# Sequence Variants of a Nanobody Against a Fusobacterium VRR-NUC Domain-Containing Protein

The target is a VRR-NUC domain-containing protein from Fusobacterium, represented by this sequence: MKKSEREIEAYLVKSIKNKNGLCMKWTSPGNAGVPDRIVIVPGGDVYFVELKAEGKREDLSPLQRNFINKLKNLNCDARVIASFKEVDEFIEEVMPNEVYTT

The starting binder is a nanobody, numbered sequentially along its chain: EVQLVESGGGLVQPGGSLRLSCAASGRTESIFLMAWYRQAPGKGRELVAGILIDGDTDYADSVKGRFTISRDNAKNTLYLQMNSLRPEDTAVYYCAAYTFRILSESDPEGGTEKYWGQGTLVTVSS

Predicted structure:
């Protein structure tokens, strides 16, 4: 069963919060196409995440594609997540089990 | 280059309130995100609350409903209003600010950069 964008976003938020991160909704008046979420992990690293429904990973509007490319050109970590599996992989990548830097 | 200076820490009884401030100076125009962290004795540093320059906020579950993060854009000052304080809130509280890095010959990777304040001690005790 394919997951909706809303379900995947909720799963990301819960997964980040369960690992003591923050996952904030990004709204930027005057800047169309900003990614849906800014994620902070313990230790302070920041990630820009656009959510898409499962099977719709490539369904970016021109404005979304342009903004994600702007972030990437600044060497920020901006990515699309379009499944529960991709959320799990993201969590494993950015939040190693039980290790914090102080 | 951003400098952050926290203030407002102190000793308070359980149930009491404190308001922390964090004054930002330097190249503050590139800040897109500010946050409060805390570090209790013998524990790792943890996120407490974050605020985007566009105003959205988030909180650790342990402080939700008791703490409020806010920002005064005119003064470049971040606040943490702490109510209903508990002994487990005892920690050194740190302000953090996040900027986009300026690409240069000396820093070609770019990305985001994080700045920390020196911390302010909050003790909640009878």
């Amino acid at each position: 069963m394919k997951k909706s964008e809303r379900e995947i976003e909720a799963y990301l938020v819960k997964s980040i919060k369960n690992k003591n991160g923050l996952c904030m909704k990004w709204t930027s008046p005057g800047n169309a196409g900003v990614p849906d979420r800014i994620v902070i992990v313990p230790g302070g690293d920041v990630y820009f995440v656009e959510l898409k429904a499962e099977g719709k990973r490539e369904d970016l509007s021109p404005l979304q594609r342009n903004f994600i490319n702007k972030l990437k050109n600044l060497n920020c970590d901006a990515r699309v997540i379009a499944s529960f599996k991709e959320v799990d992989e993201f969590i494993e990548e950015v939040m190693p089990n039980e290790v914090y830097t102080t | 280059e951003v400098q952050l200076v926290e203030s407002g820490g102190g000793l308070v009884q359980p149930g009491g309130s404190l308001r922390l401030s964090c004054a930002a100076s330097g190249r503050t125009e590139s800040i897109f995100l500010m946050a409060w962290y805390r570090q209790a004795p013998g524990k790792g540093r943890e996120l407490v609350a974050g605020i985007l320059i566009d105003g959205d906020t988030d909180y650790a579950d342990s402080v939700k409903g008791r703490f409020t993060i806010s920002r005064d854009n005119a003064k470049n000052t971040l606040y943490l209003q702490m109510n209903s304080l508990r002994p487990e809130d005892t920690a050194v509280y740190y302000c953090a600010a996040y900027t986009f890095r300026i690409l240069s010959e000396s820093d070609p990777e770019g990305g985001t950069e994080k700045y920390w304040g020196q911390g302010t001690l909050v003790t909640v005790s009878s």

All structures, and the effects inferred for each mutation, come from computational prediction rather than measurement.

## 1. Positions 58 and 109

Mutating D to M at position 58 in CDR2 and E to G at position 109 in CDR3 is predicted to strongly disfavor binding. In the starting design, which remains the incumbent, D58 forms a salt bridge with target K17 and a hydrogen bond to the backbone of target C23. Methionine's side chain can supply neither. Since binder E109 only grazes the target, the lost aspartate is the likelier cause, though it is not isolated.

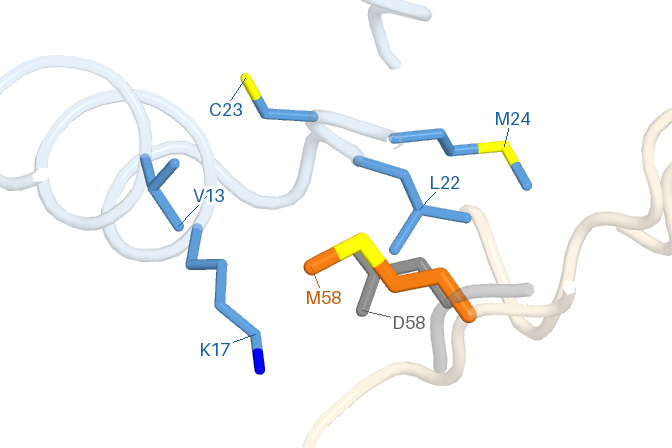
D to M at position 58, with the old side chain gray, the new one orange, and target residues including K17, L22 and C23 blue. The close-ups each come from a single predicted structure, whose polar contacts are dashed; the text follows the consensus of the predictions, so the two can differ.

## 2. Position 52

One would expect the variant with L to T at position 52 to bind about as tightly as the incumbent. This CDR2 leucine rests against target M24, W26 and I38, whereas the smaller threonine reaches only M24. New hydrogen bonds between binder D56 and target T27 may offset the loss. The incumbent keeps L52.

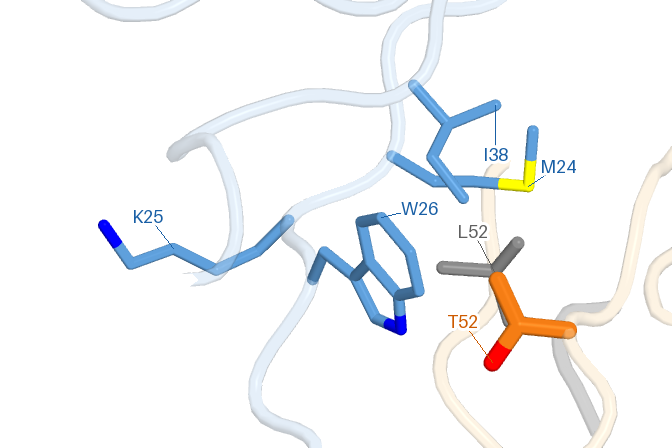
L to T at position 52, beside target M24, W26 and I38.

## 3. Positions 50 and 98

Relative to the incumbent, G to A at position 50 with Y to T at position 98 makes a far poorer predicted binder. G50 in CDR2 lightly touches target L22 and M24, while Y98 in CDR3 lies against target G44 and V46 and hydrogen-bonds to the G44 backbone. The variant has no reliable bound model; crowding by alanine, threonine's shorter reach, or both could be responsible.

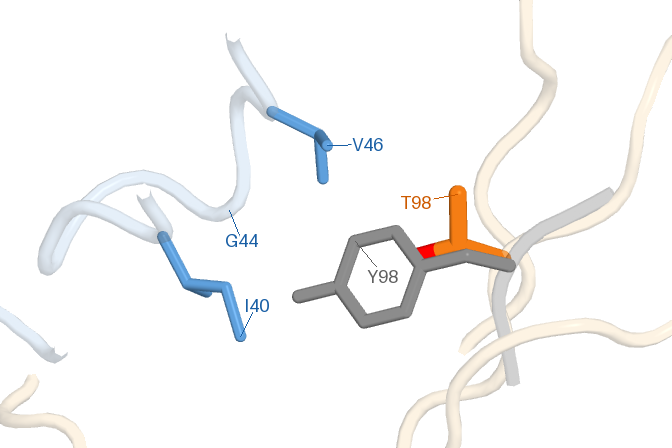
Y to T at position 98, near target I40, G44 and V46.

## 4. Positions 33 and 98

Combining L to V at position 33 in CDR1 with Y to M at position 98 has a roughly neutral influence on predicted binding. Valine keeps contact with target I40 but loses M24. Methionine still covers target G44 and V46 without tyrosine's hydrogen bond, suggesting that this bond is dispensable here. Other contacts shift, and a new salt bridge from binder K114 to target D45 may compensate. Neither mutation is retained.

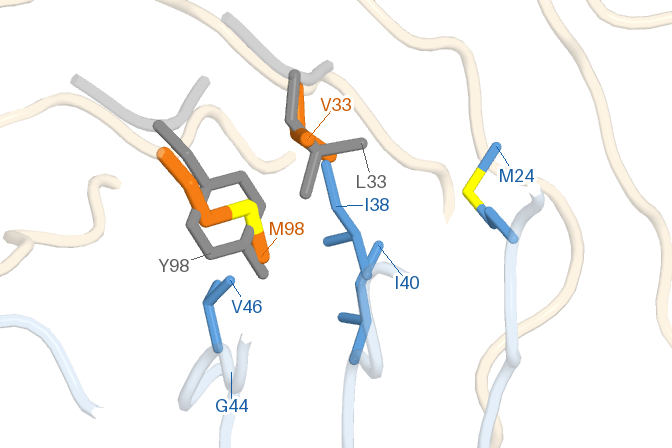
Y to M at position 98 and L to V at position 33, with target M24, I40, G44 and V46.

## 5. Position 33

The variant with L to S at position 33 is expected to bind far more weakly than the incumbent. Leucine lies against the nonpolar side chains of target M24 and I40. Serine is small and polar, and probably leaves this patch poorly covered. Alongside the tolerated valine, this points to a need for a hydrophobic residue.

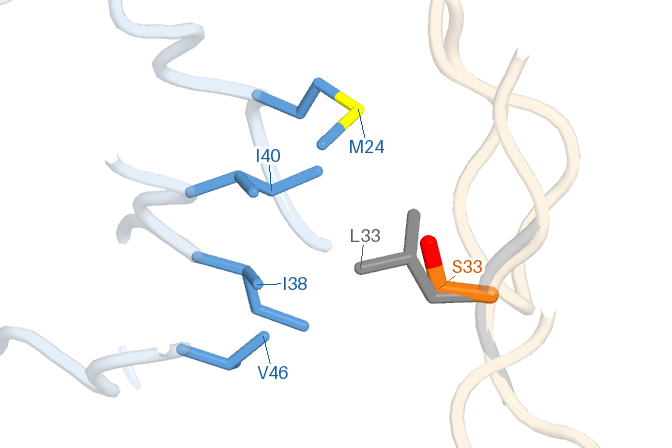
L to S at position 33, overlaid on the incumbent's pose near target M24 and I40.

## 6. Positions 32 and 100

Together, F to V at position 32 and F to Y at position 100 make the nanobody a much poorer predicted binder. F32 in CDR1 contacts target V46 and F48, and F100 in CDR3 sits among target F48, L71 and C76. Valine removes nonpolar bulk, while tyrosine brings a hydroxyl that may be costly to bury. Either could explain the decline.

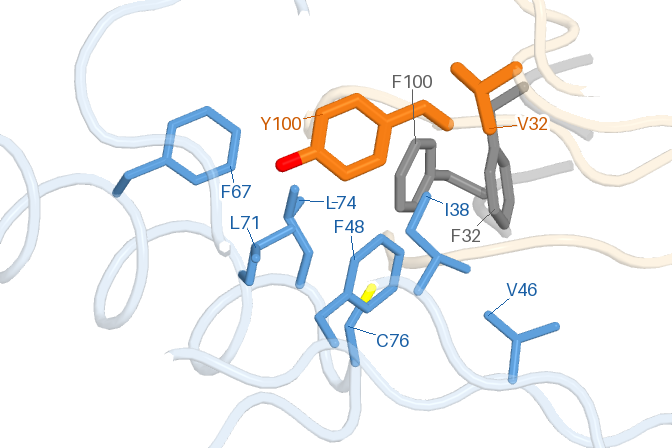
F to Y at position 100 and F to V at position 32, with target V46, F48, L71 and C76.

## 7. Positions 50 and 111

Mutating G to Y at position 50 and G to V at position 111 is predicted to disfavor binding severely. Tyrosine adds a large ring close to target L22 and M24. In CDR3, G111 makes a main-chain hydrogen bond with target L74, possibly in a conformation that branched valine resists. The two effects cannot be separated, and both glycines stay.

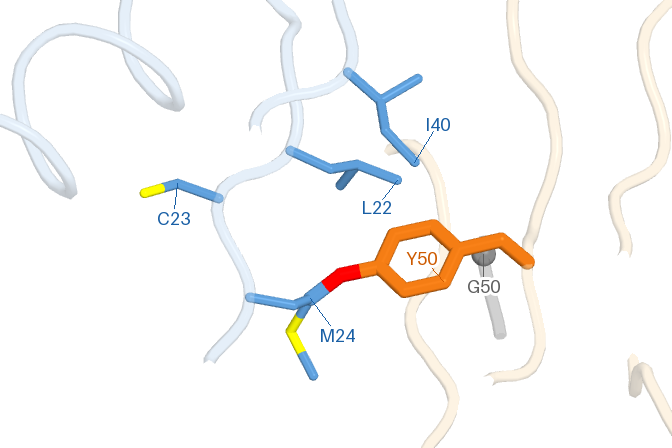
G to Y at position 50, facing target L22, M24 and I40.

## 8. Positions 32 and 103

One would expect F to V at position 32 with L to N at position 103 to weaken binding greatly. Binder L103, in CDR3, only skims target N73 and N75, whereas binder F32 engages target V46 and F48. Both variants carrying V32 fare badly, which implicates the missing ring, although neither tests it alone.

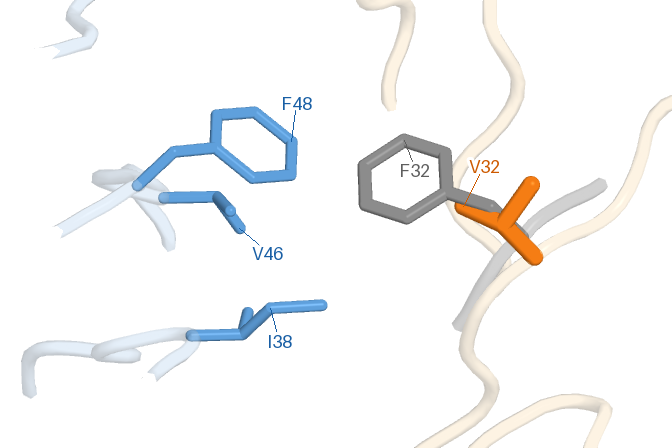
F to V at position 32, beside target I38, V46 and F48.

## 9. Positions 52 and 56

Relative to the incumbent, L to I at position 52 with D to N at position 56 gives a better predicted binder. Isoleucine preserves the contacts with target M24, W26 and I38. Asparagine keeps the hydrogen bond to the backbone of target K25 and adds one to target T27, whose backbone now also bonds with binder D54. This richer CDR2 network may explain the gain, though isoleucine's shape could contribute. The variant becomes the incumbent.

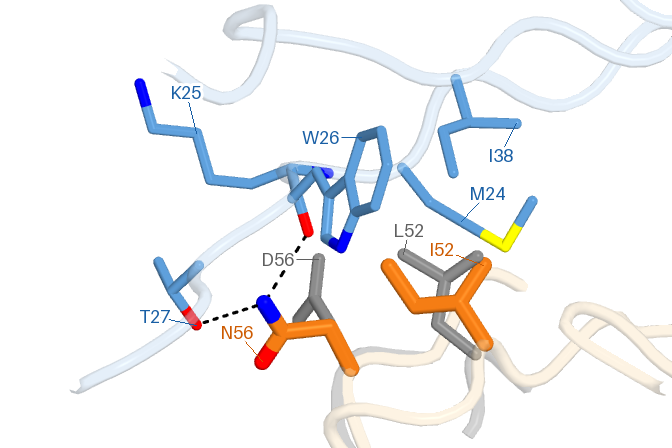
L to I at position 52 and D to N at position 56, along target M24, K25, W26 and T27.

## 10. Position 56

Mutating N to G at position 56 has essentially no influence on predicted binding. Glycine gives up the hydrogen bonds to target K25 and T27, and binder D54 also loses its hold on T27. These losses leave the neutral result unexplained and caution against crediting asparagine alone for the preceding gain. The incumbent keeps N56.

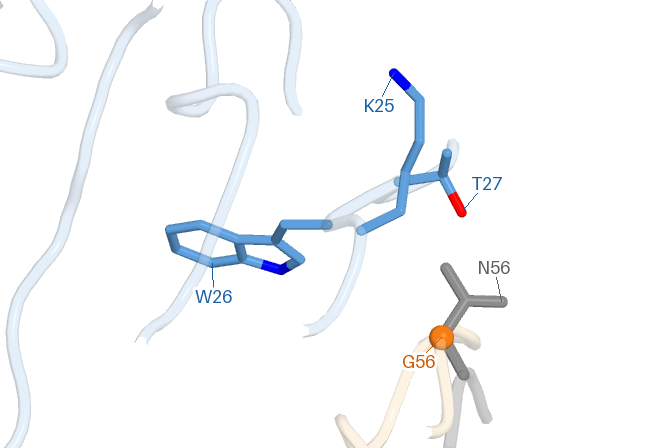
N to G at position 56, next to target K25, W26 and T27.

## 11. Positions 33 and 101

The variant with L to Y at position 33 and R to Q at position 101 is expected to bind much more weakly. R101 in CDR3 makes only glancing contact with target L74, so suspicion falls mainly on the tyrosine, which may be too large or polar for leucine's place against target M24 and I40.

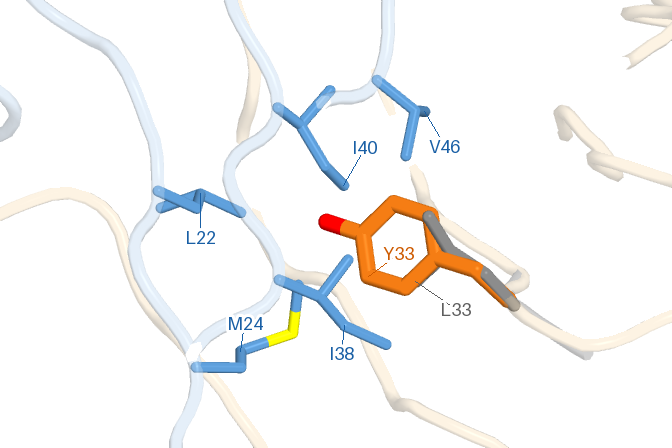
L to Y at position 33, overlaid on the incumbent's pose near target M24, I38 and I40.

## 12. Position 50

By itself, G to L at position 50 yields a far poorer predicted binder, with no dependable bound model. Although the neighboring target L22 and M24 are hydrophobic, glycine's light contact with them apparently leaves little free space. Crowding would also fit the variants carrying alanine and tyrosine here.

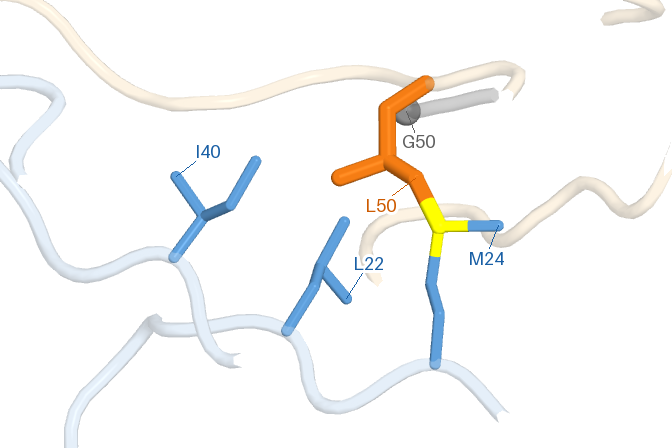
G to L at position 50, facing target L22, M24 and I40.

## 13. Positions 58 and 100

Pairing D to Y at position 58 with F to K at position 100 is computed to strongly disfavor binding. Tyrosine removes the charge that pairs with target K17, and lysine introduces one where phenylalanine meets the nonpolar target F48, L71 and C76. Each is plausibly damaging, and the incumbent stands.

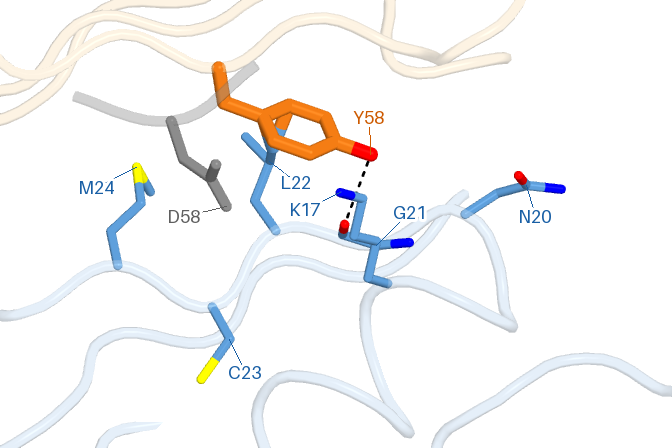
D to Y at position 58, near target K17, L22, C23 and M24.

## 14. Position 103

One would expect the variant with L to P at position 103 to bind more tightly than the incumbent. Leucine merely brushes target N75, whereas proline settles against target L74. Its ring offers nonpolar contact and restricts the backbone, which may steady CDR3 in its bound shape. The mutation is carried forward.

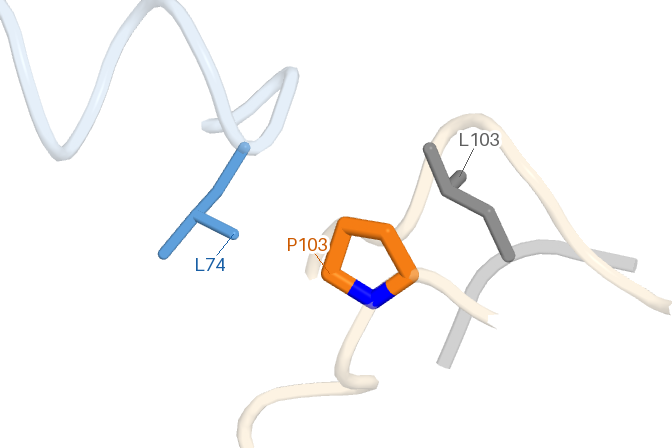
L to P at position 103 beside target L74, with the earlier binder overlaid on the new pose.

## 15. Positions 51 and 100

Relative to the incumbent, I to M at position 51 with F to P at position 100 makes a poorer predicted binder. Either residue at CDR2 position 51 scarcely reaches target M24. Proline, however, forfeits phenylalanine's contacts with target F48, L71 and C76, the probable source of the decline. Gains elsewhere, including a hydrogen bond from the binder's P108 backbone to target N75, appear insufficient.

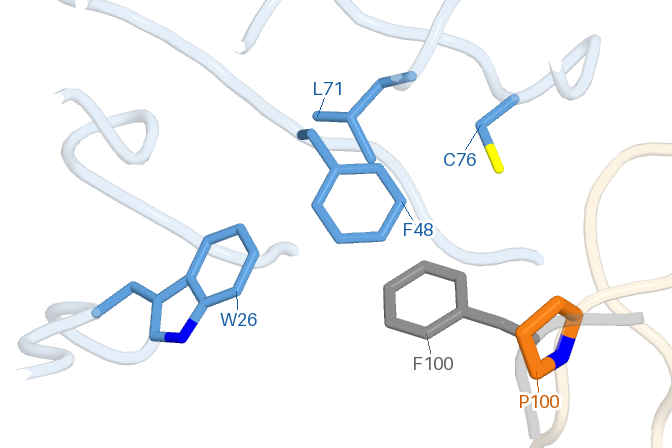
F to P at position 100, with target F48, L71 and C76.

## 16. Positions 112 and 113

Within CDR3, T to V at position 112 with E to Q at position 113 is predicted to favor binding. Threonine hardly engages target F48 and C76; valine, with a methyl replacing the hydroxyl, nestles against target V46 and F48. Binder F32 meanwhile loses contact with target V46, as does binder Y98 with target G44. Position 113 makes no persistent contact either way, so valine is the likelier contributor, although removing a charge may matter. Both mutations enter the incumbent.

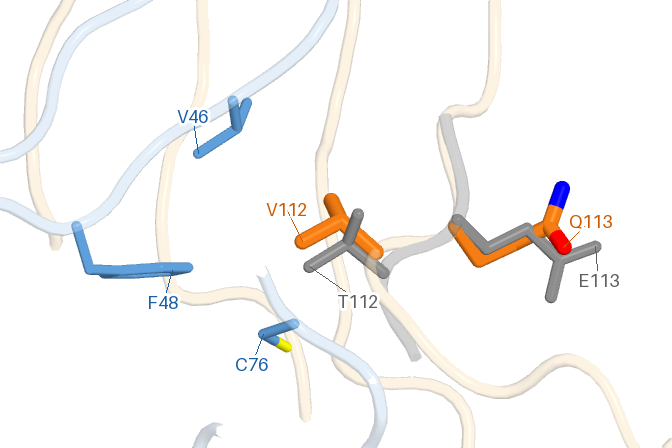
T to V at position 112 and E to Q at position 113, with target V46, F48 and C76.

## 17. Positions 56 and 100

The variant with N to G at position 56 and F to L at position 100 is expected to bind more weakly. Phenylalanine contacts target F48, L71, L74 and C76, while leucine only grazes the last two. Glycine again loses the bond to target K25, but was neutral in an earlier background, suggesting that leucine's incomplete filling of the site is the main cost. Neither mutation is kept.

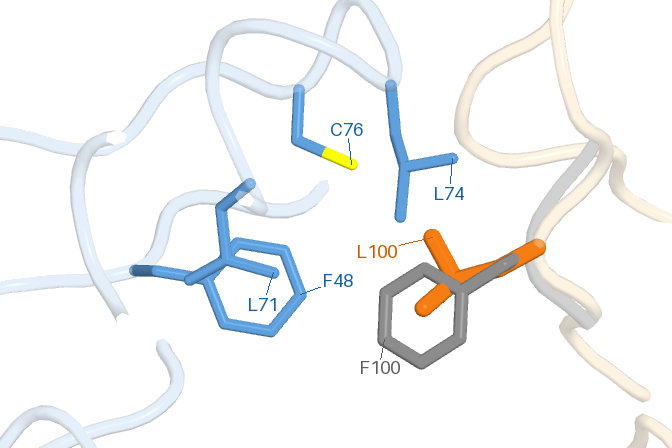
F to L at position 100, among target F48, L71, L74 and C76.

## What the target asks of a binder

The best design is variant 16, which carries I52, N56, P103, V112 and Q113. Its interface is modelled with confidence, and it is predicted to bind far better than the start.

Its sequence is: EVQLVESGGGLVQPGGSLRLSCAASGRTESIFLMAWYRQAPGKGRELVAGIIIDGNTDYADSVKGRFTISRDNAKNTLYLQMNSLRPEDTAVYYCAAYTFRIPSESDPEGGVQKYWGQGTLVTVSS

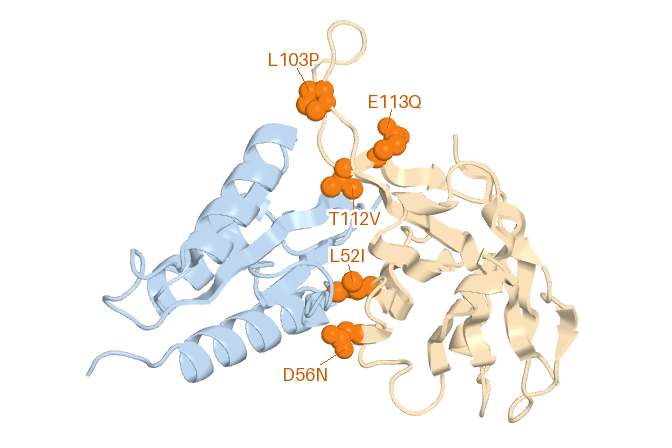
The final complex, with the target pale blue, the binder pale orange and side chains that differ from the start as orange spheres.

The predictions favor a closely fitted hydrophobic surface. Binder F32, F100 and V112 gather around target F48, and proline at position 103 meets target L74. Aliphatic residues at binder positions 33, 47 and 52 cover target L22, M24, W26, I38 and I40. Among polar contacts, the favored designs keep aspartate at position 58 opposite target K17, and the backbone bond from binder G111 to target L74. Some latitude exists at positions 52, 56 and 98, which tolerate threonine, glycine and methionine respectively in the variants examined.

The predictions argue most directly against bulk in place of glycine at position 50 and a small polar residue at position 33. Paired mutations further suggest avoiding tyrosine at position 33, loss of the charge at position 58, and replacement of phenylalanine at position 32 or 100.